Biochemist: The target is a bacterial RNA pyrophosphohydrolase, possibly just one domain of it: MQIKDQTVMGVVLSDTRDKVLLIQRRDVPVWTLVGGGIEKDESLENAIIRELCEETGYTTKVIKKIGEYTPVNKLTKYTHLYECKILSGEPTLSDETRKINFFDINNLPKLLPPPYPEWIHDGLKNEKTLIKRNLKSVNYYTLIKNLFLHPILVVRFLLTKIGLTINS

The starting minibinder has 84 residues: LLELLFERFVERVKPLRRPFVREEFERRRERRVRRAIAEGRPPYYYYEEDAEEEEAELKLDPEDMFIIKILFLVLVYAVGRAAQ

Predicted structure:
Amino acid sequence: MQIKDQTVMGVVLSDTRDKVLLIQRRDVPVWTLVGGGIEKDESLENAIIRELCEETGYTTKVIKKIGEYTPVNKLTKYTHLYECKILSGEPTLSDETRKINFFDINNLPKLLPPPYPEWIHDGLKNEKTLIKRNLKSVNYYTLIKNLFLHPILVVRFLLTKIGLTINS
Amino acid sequence: LLELLFERFVERVKPLRRPFVREEFERRRERRVRRAIAEGRPPYYYYEEDAEEEEAELKLDPEDMFIIKILFLVLVYAVGRAAQ
């Protein structure tokens, strides 16, 4: 499996584990975890630390690997999910990030699409064994159902998937 | 009739992708250049790999075509609603 087909994602929890760090994207203004691609000759842990710094301005460390998730379509990629902790820094927006915020795990934002709630829940379990699962929550059936609720966001999401990104 | 309109829609979408893909690869190049400078390495060694990846990103695979078909059908529906 090639590096371009893989991503890393970070679950950054507060010290009391009651809040999670989320960002709002500029291309599709929904809330997500911080993550991104892996650069050539870059370890997975360095990739998520780098992405957190680039997207949020925070310097972080990896606490543990939560899991690996296999995509069932083109809507997601093979994902390495890590729990991370903030060491230092101040929140700094990027040209890809509209907002940065910590959300109470019991009051997550409504525009938090699959699979992010699932991934946050997996991180909160704090299990010792690596989770391995297919990402069935991200599929075209659910996407089409959301067309009636959020048609503009779904259209922007699909445009991004074929390379026509519209930032706002 | 819809198949012909879809083929024309695809031909309109293809050239629109070019500048967006180009911009994404320019952002990747900028990050790589900054990283190479910070590490004391010459930055120009990555340009040939970028050209190959950019070309591959422009190709439309079958799932890309499925996504474009969904977008086309949404457009047809929206136009039909606006026409009534």
């Amino acid at each position: 499996m090639q590096i371009k087909d893989q991503t890393v994602m970070g679950v950054v929890l507060s010290d009391t584990r009651d809040k999670v760090l989320l960002i709002q994207r500029r291309d599709v203004p929904v809330w997500t975890l911080v993550g991104g691609g892996i650069e050539k000759d870059e370890s997975l842990e360095n990739a998520i630390i780098r992405e957190l710094c680039e997207e949020t301005g925070y310097t972080t460390k990896v606490i543990k690997k939560i899991g690996e998730y296999t995509p069932v379509n083109k809507l997601t990629k093979y994902t390495h999910l890590y729990e991370c902790k903030i060491l230092s820094g101040e929140p700094t927006l990027s040209d890809e990030t509209r907002k940065i915020n910590f959300f109470d795990i019991n009051n997550l934002p409504k525009l938090l699409p699959p699979p992010y709630p699932e991934w946050i829940h997996d991180g909160l379990k704090n299990e010792k064994t690596l989770i391995k699962r297919n990402l069935k929550s991200v599929n075209y059936y659910t996407l089409i159902k959301n067309l009636f609720l959020h048609p503009i966001l779904v259209v922007r999401f699909l445009l991004t998937k074929i390379g026509l990104t519209i930032n706002s | 009739l819809l198949e012909l309109l879809f083929e024309r829609f695809v031909e309109r979408v293809k050239p629109l992708r070019r500048p967006f893909v180009r911009e994404e690869f320019e952002r990747r190049r900028e990050r790589r250049v900054r990283r190479a400078i910070a590490e004391g390495r010459p930055p120009y060694y990555y340009y040939e790999e970028d050209a190959e990846e950019e070309e591959a990103e422009l190709k439309l695979d079958p799932e890309d075509m499925f996504i474009i078909k969904i977008l086309f059908l949404v457009l047809v529906y929206a136009v039909g609603r606006a026409a009534q």

What site does it cover?

Structural biologist: Every structure and binding effect here is computed, not measured. The binder's third helix lies on a hydrophobic patch formed by target Tyr140, Leu147, Val155, Leu158, Leu159 and Ile162, with Lys74 at its edge. Helix 1 meets the target loop around Leu164, and salt bridges reach target Glu39 and Lys40.

Biochemist: With E63R, I68L and L71E, would the binder hold on more firmly?

Structural biologist: No, far less firmly, by prediction. In the starting helix 3, Glu63 hydrogen-bonds to target Tyr140 and the Lys74 backbone, Ile68 rests on target Ile162, and Leu71 sits in the hydrophobic patch. The variant has no reliable placement. Burying a charge at 71 may hurt, but the substitutions aren't separated.

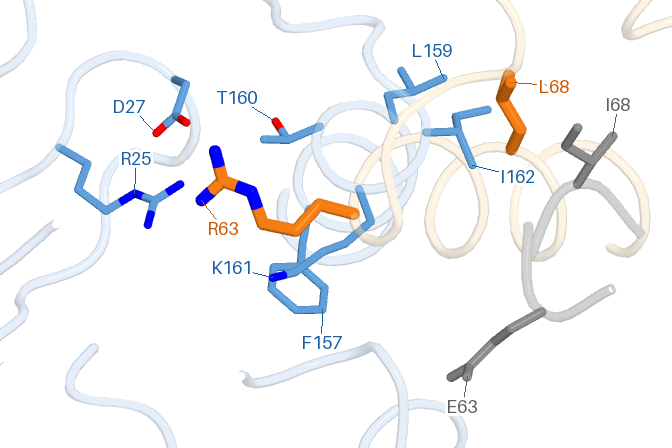
E63R and I68L overlaid on the earlier pose near target Lys161 and Ile162, with old side chains gray, new ones orange and target residues blue. The close-ups each come from a single predicted structure, whose polar contacts are dashed; the discussion ignores those that don't recur across predictions.

Biochemist: How does I70N alter the interaction?

Structural biologist: The predicted interaction is greatly diminished. Ile70, in binder helix 3, lies against target Tyr140 and Leu158, and with asparagine no convincing complex emerges. A polar amide probably suits that greasy surface poorly.

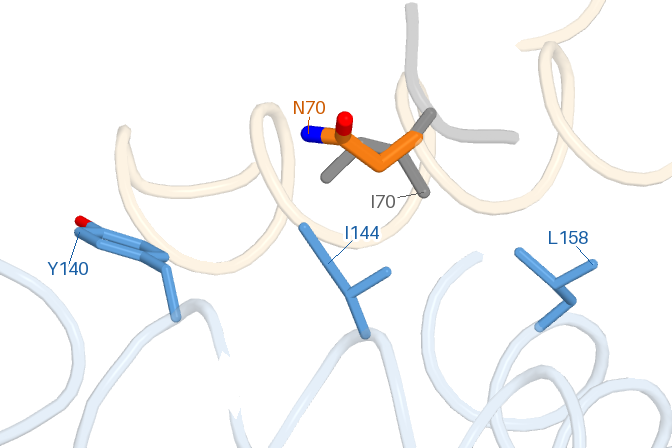
I70N with target Tyr140, Ile144 and Leu158.

Biochemist: In which direction do R17Q and D64A push binding?

Structural biologist: Sharply downward in the model, leaving the pose uncertain. Arg17 in helix 1 normally hydrogen-bonds to the target's Ile162 backbone and leans on Leu164, while Asp64 in helix 3 pairs with target Lys74. Either change could be responsible.

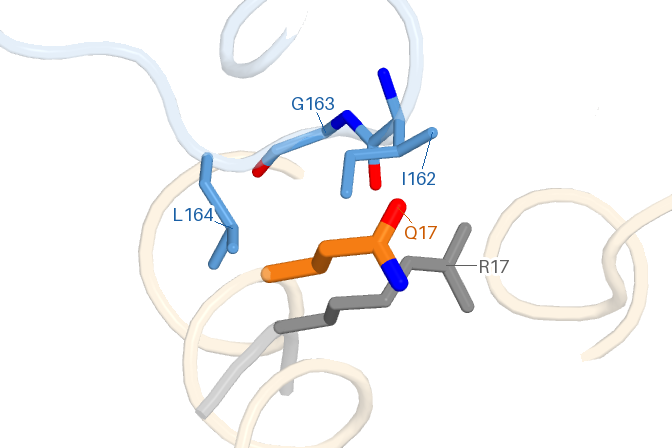
R17Q overlaid on the earlier pose, with target Ile162, Gly163 and Leu164.

Biochemist: R35N with D61L: good idea or bad for binding?

Structural biologist: Bad; predicted binding drops steeply, with no dependable pose. Arg35 in helix 1 forms a salt bridge with target Glu39, and the binder's loop residue Asp61 with target Lys74. Neutral replacements cannot keep those charge pairs.

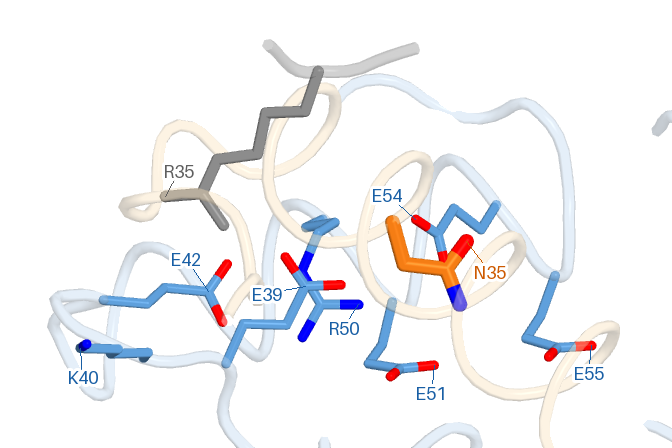
R35N overlaid on the earlier pose, with target Glu39, Arg50 and Glu54.

Biochemist: Would R27K and I67G give a firmer hold?

Structural biologist: No, a much weaker one is expected, and the placement is unresolved. Arg27 in helix 1 only grazes target Asp95, whereas Ile67 in helix 3 nestles among target Tyr140, Leu158 and Ile162. Glycine removes that side chain and tends to destabilize helices, making it the likelier, though unproven, cause.

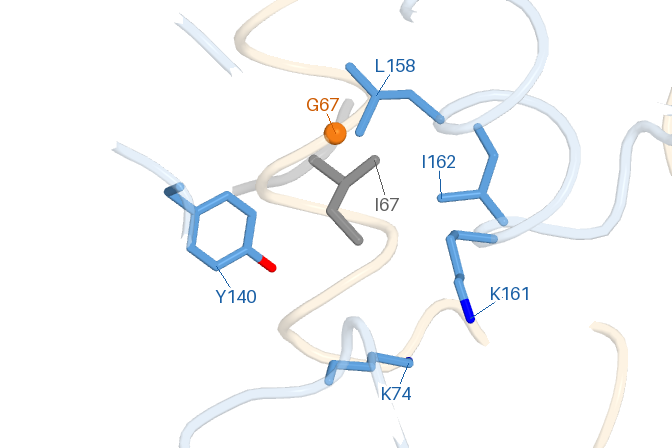
I67G overlaid on the earlier pose, with target Tyr140, Leu158 and Ile162.

Biochemist: What does A56E do to the interaction?

Structural biologist: It leaves the computed interaction essentially unaltered. Ala56 in helix 2 has no persistent target contact, and glutamate merely brushes target Lys4. The starting design remains the current lead.

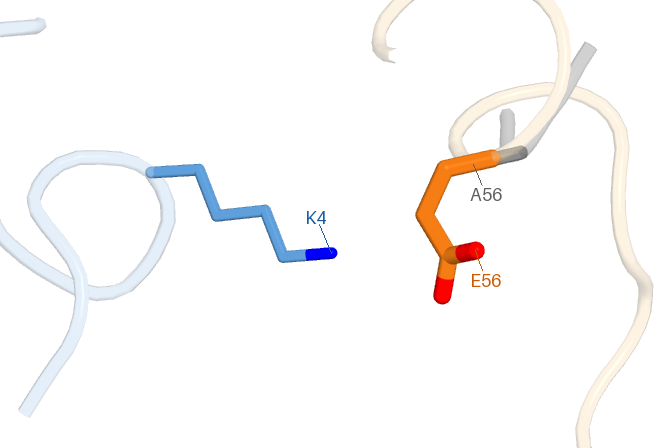
A56E with target Lys4.

Biochemist: Which way does E24R move binding?

Structural biologist: Upward, by prediction, making this the current lead. Glu24 in helix 1 has no stable partner on the target, and arginine just reaches target Gly163. So faint a contact doesn't explain the gain.

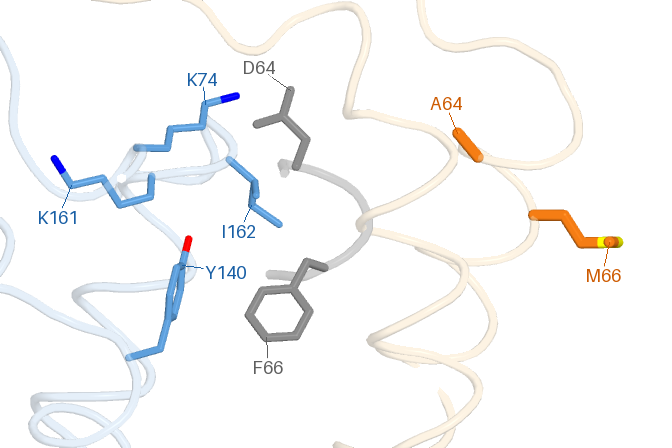
D64A and F66M overlaid on the earlier pose, with target Lys74 and Tyr140.

Biochemist: One design comes just before E24R, made from the starting sequence. Are R27E, D64A and F66M good or bad for binding?

Structural biologist: Bad; predicted binding falls far below the start, with no trustworthy pose. Arg27's light touch on target Asp95 risks becoming repulsion, alanine cannot keep Asp64's bridge to target Lys74, and helix 3 loses the Phe66 ring that lies against target Tyr140. Their shares are unknown. Of these two designs, only E24R is carried forward.

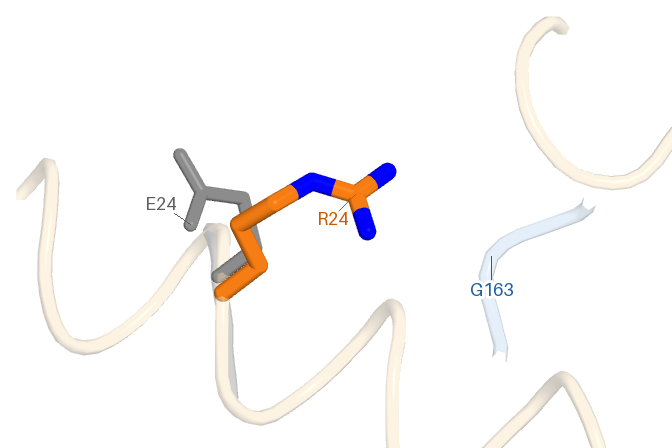
E24R with target Gly163.

Biochemist: Would adding D61N and L71Q tighten the hold?

Structural biologist: No, the modelled hold is far weaker, without a settled pose. Binder Asp61 loses the charge that pairs with target Lys74. Leu71, which contacts target Val155, Leu158, Leu159 and Ile162, turns polar. As with L71E, that suggests a need for hydrophobicity, though neither substitution is tested alone.

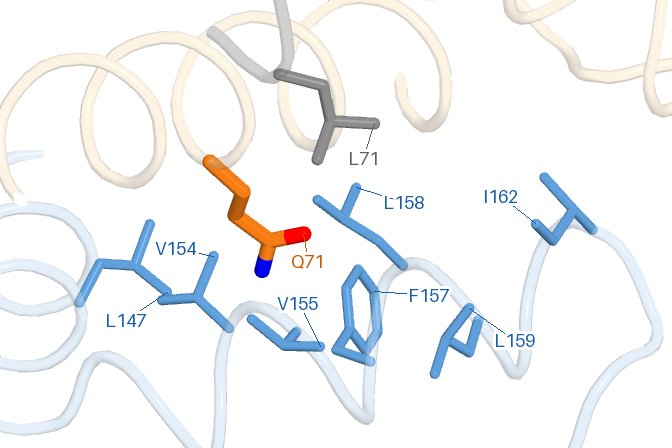
L71Q with target Val155, Leu158, Leu159 and Ile162.

Biochemist: How do V13L and R31K alter the interaction?

Structural biologist: It is enhanced in the prediction, and both helix 1 substitutions join the current lead. Val13 only skims target Ile162 and Leu164, while the longer leucine settles against Leu164. Lys31 keeps arginine's salt bridge to target Glu96. Better packing is plausible, but the gain belongs to the pair.

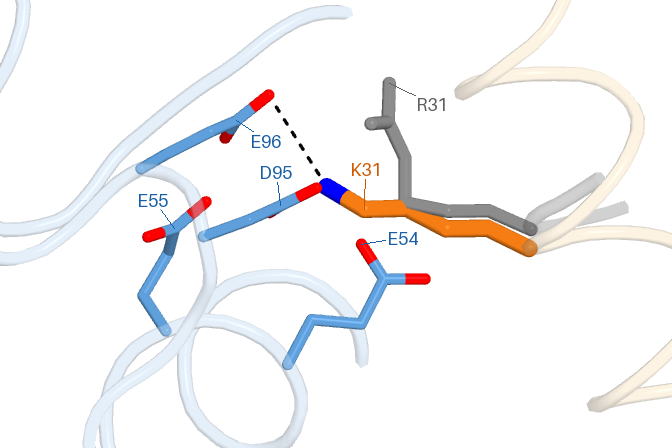
R31K with target Asp95 and Glu96.

Biochemist: Where do F20K and V21I push binding?

Structural biologist: Upward in the model, so both are kept. In helix 1, Phe20 lies against target Leu164 and Thr165; lysine keeps the Leu164 contact and hydrogen-bonds to the Thr165 backbone. Position 21 grazes target Gly163 either way, and binder Arg32 now meets target Glu39. Lysine's long stem and polar tip may suit this loop, though its effect isn't isolated.

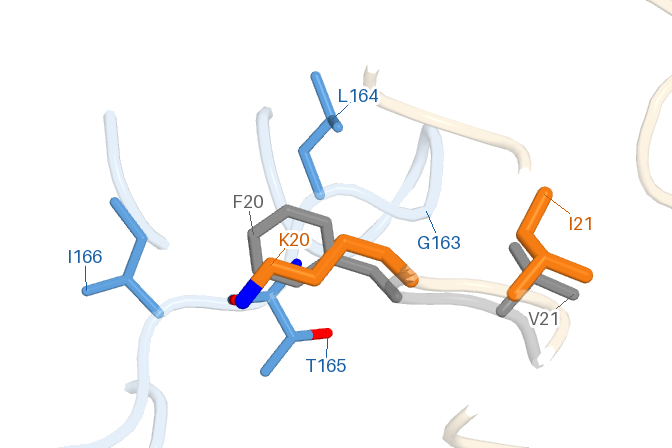
F20K and V21I with target Gly163, Leu164 and Thr165.

Biochemist: A56E on this background: good idea or bad?

Structural biologist: Neither, really; predicted binding holds steady. Glutamate again just reaches target Lys4, where alanine makes no lasting contact. The current lead keeps Ala56.

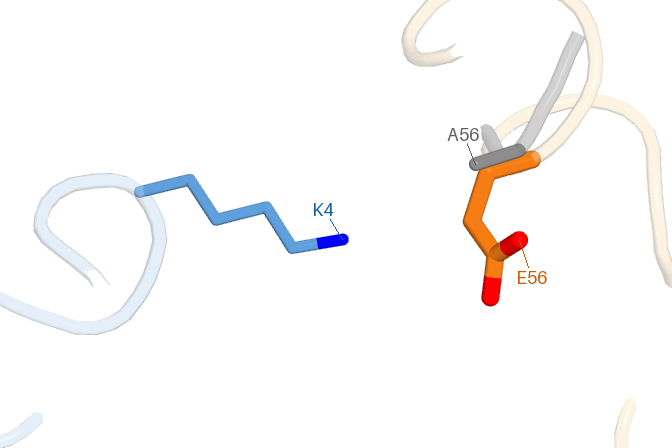
A56E with target Lys4.

Biochemist: Would L16E make the binder grip more firmly?

Structural biologist: No, the expected grip is far weaker, with no credible placement. Leu16 in helix 1 hardly contacts target Leu164, so direct contacts explain little. Perhaps leucine supports the binder's fold, or a charge is unwelcome there.

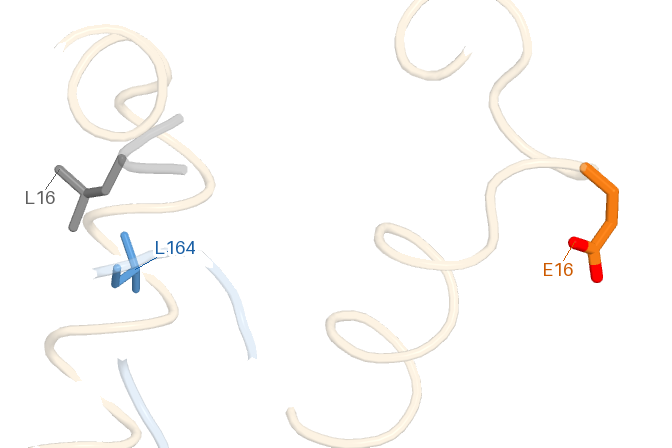
L16E overlaid on the earlier pose, with target Leu164.

Biochemist: What happens to the interaction with E49Q and E63M?

Structural biologist: It is severely diminished in the prediction, and the pose is undetermined. Glu49 in helix 2 pairs with target Lys40. Binder Glu63 fits against target Asn73, Lys74 and Tyr140, hydrogen-bonding to the Lys74 backbone and to Tyr140. Glutamine lacks the charge and methionine is a poor hydrogen-bond acceptor, so either may matter.

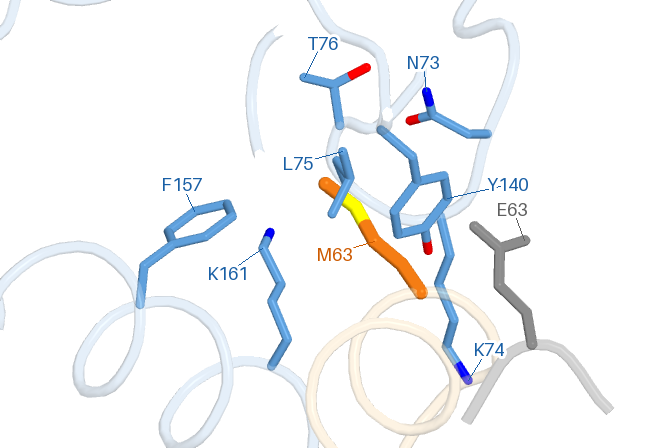
E63M overlaid on the earlier pose, with target Asn73, Lys74 and Tyr140.

Biochemist: In which direction do R17E and Y46F take binding?

Structural biologist: Far downward, as computed, with no reliable complex. Binder Tyr46 sits in a loop without steady target contact. Glutamate at 17 cannot donate arginine's hydrogen bond to the target's Ile162 backbone, so I suspect that substitution, without excluding Y46F.

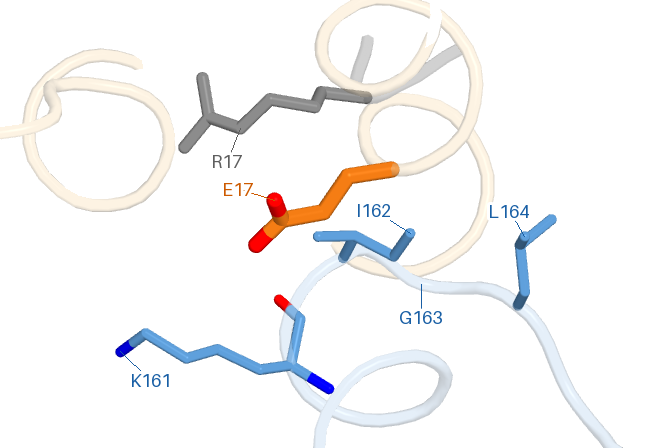
R17E with target Ile162, Gly163 and Leu164.

Biochemist: L1G, R12A and A56E together: good or bad?

Structural biologist: Good; predicted affinity rises, and all three enter the current lead. Binder positions 1, at the terminus, and 12, in helix 1, make no sustained target contact before or after, and Glu56 brushes target Lys4. Elsewhere, binder Arg27 gains a salt bridge to target Asp95 and Ile70 reaches target Ile144, while Lys20 stops resting on target Leu164. A56E alone is neutral on earlier backgrounds, so the benefit may be indirect or combined.

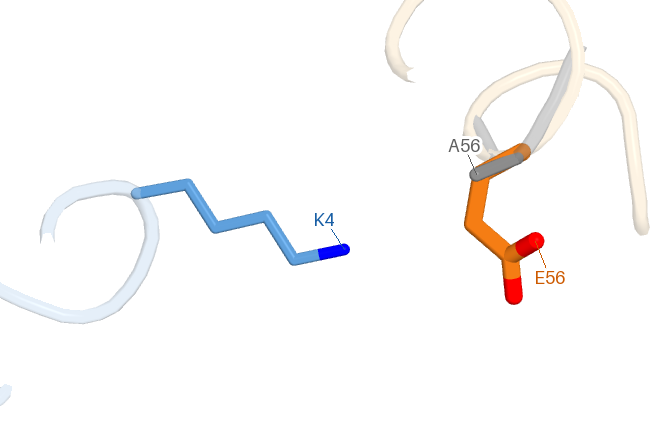
A56E with target Lys4.

Biochemist: Would L16E give a firmer hold now?

Structural biologist: No, the predicted hold is again much weaker. Binder Leu16 still only skims target Leu164, yet glutamate leaves no clear pose. The repeat suggests a role beyond that contact.

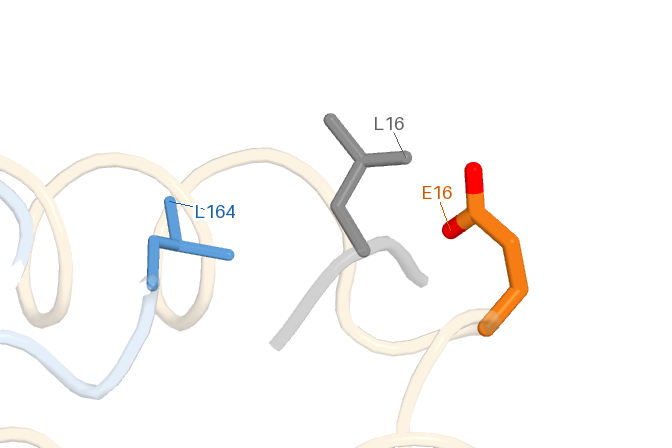
L16E overlaid on the earlier pose, with target Leu164.

Biochemist: How does D64E alter the interaction?

Structural biologist: The modelled interaction is diminished, so the current lead stands. Binder Asp64 forms a salt bridge with target Lys74; glutamate instead lies against Lys74 and Ile162. Binder Ile70 also loses target Ile144, and Leu71 loses target Leu159. The charge is unchanged, so the extra length probably disturbs the seating of helix 3.

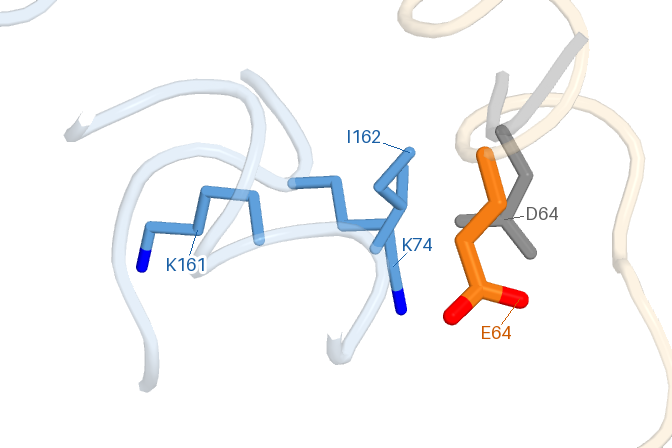
D64E with target Lys74, Lys161 and Ile162.

Biochemist: Which design is best overall?

Structural biologist: The one carrying L1G, R12A, V13L, F20K, V21I, E24R, R31K and A56E, predicted to bind far better than the start, with a confidently modelled interface: GLELLFERFVEALKPLRRPKIRERFERRREKRVRRAIAEGRPPYYYYEEDAEEEEEELKLDPEDMFIIKILFLVLVYAVGRAAQ

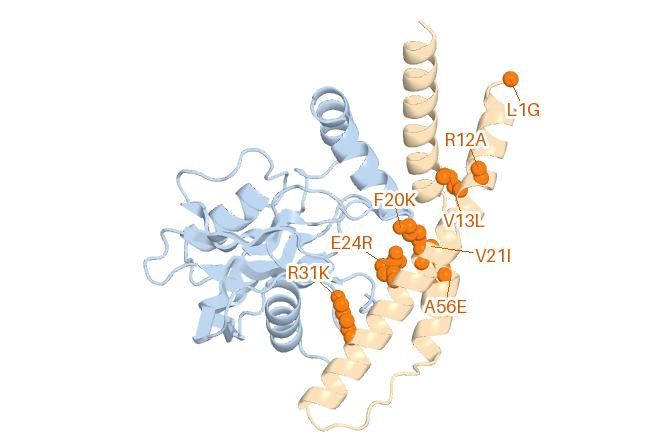
The whole final complex, with the target pale blue, the binder pale orange and side chains that differ from the start as orange spheres.

Biochemist: What does this target want from a binder?

Structural biologist: The predictions favor a hydrophobic face on helix 3, with Phe66, Ile67, Ile68, Ile70, Leu71 and Val74 covering the target patch from Tyr140 to Ile162. Of these, only Ile70 is tested alone. Beside that face, they favor acidic Asp61, Glu63 and Asp64 around target Lys74, with the shorter aspartate at 64.

On helix 1, they favor leucines at 13 and 16 near target Leu164, and hydrogen-bond donors, Arg17 and Lys20, for the nearby target backbone. Binder Arg27, Lys31, Arg32 and Arg35 pair with target Asp95, Glu96, Glu39 and Glu54 respectively, although Arg35 also sits near the like charge of target Arg50. Binder Glu49 complements target Lys40.

They disfavor polar residues or glycine in the hydrophobic face, glutamate at 16, and neutralizing or reversing the charged contacts, though much of that evidence comes from combined substitutions. Every predicted gain leaves helix 3 intact and changes the interface's rim or positions beyond it.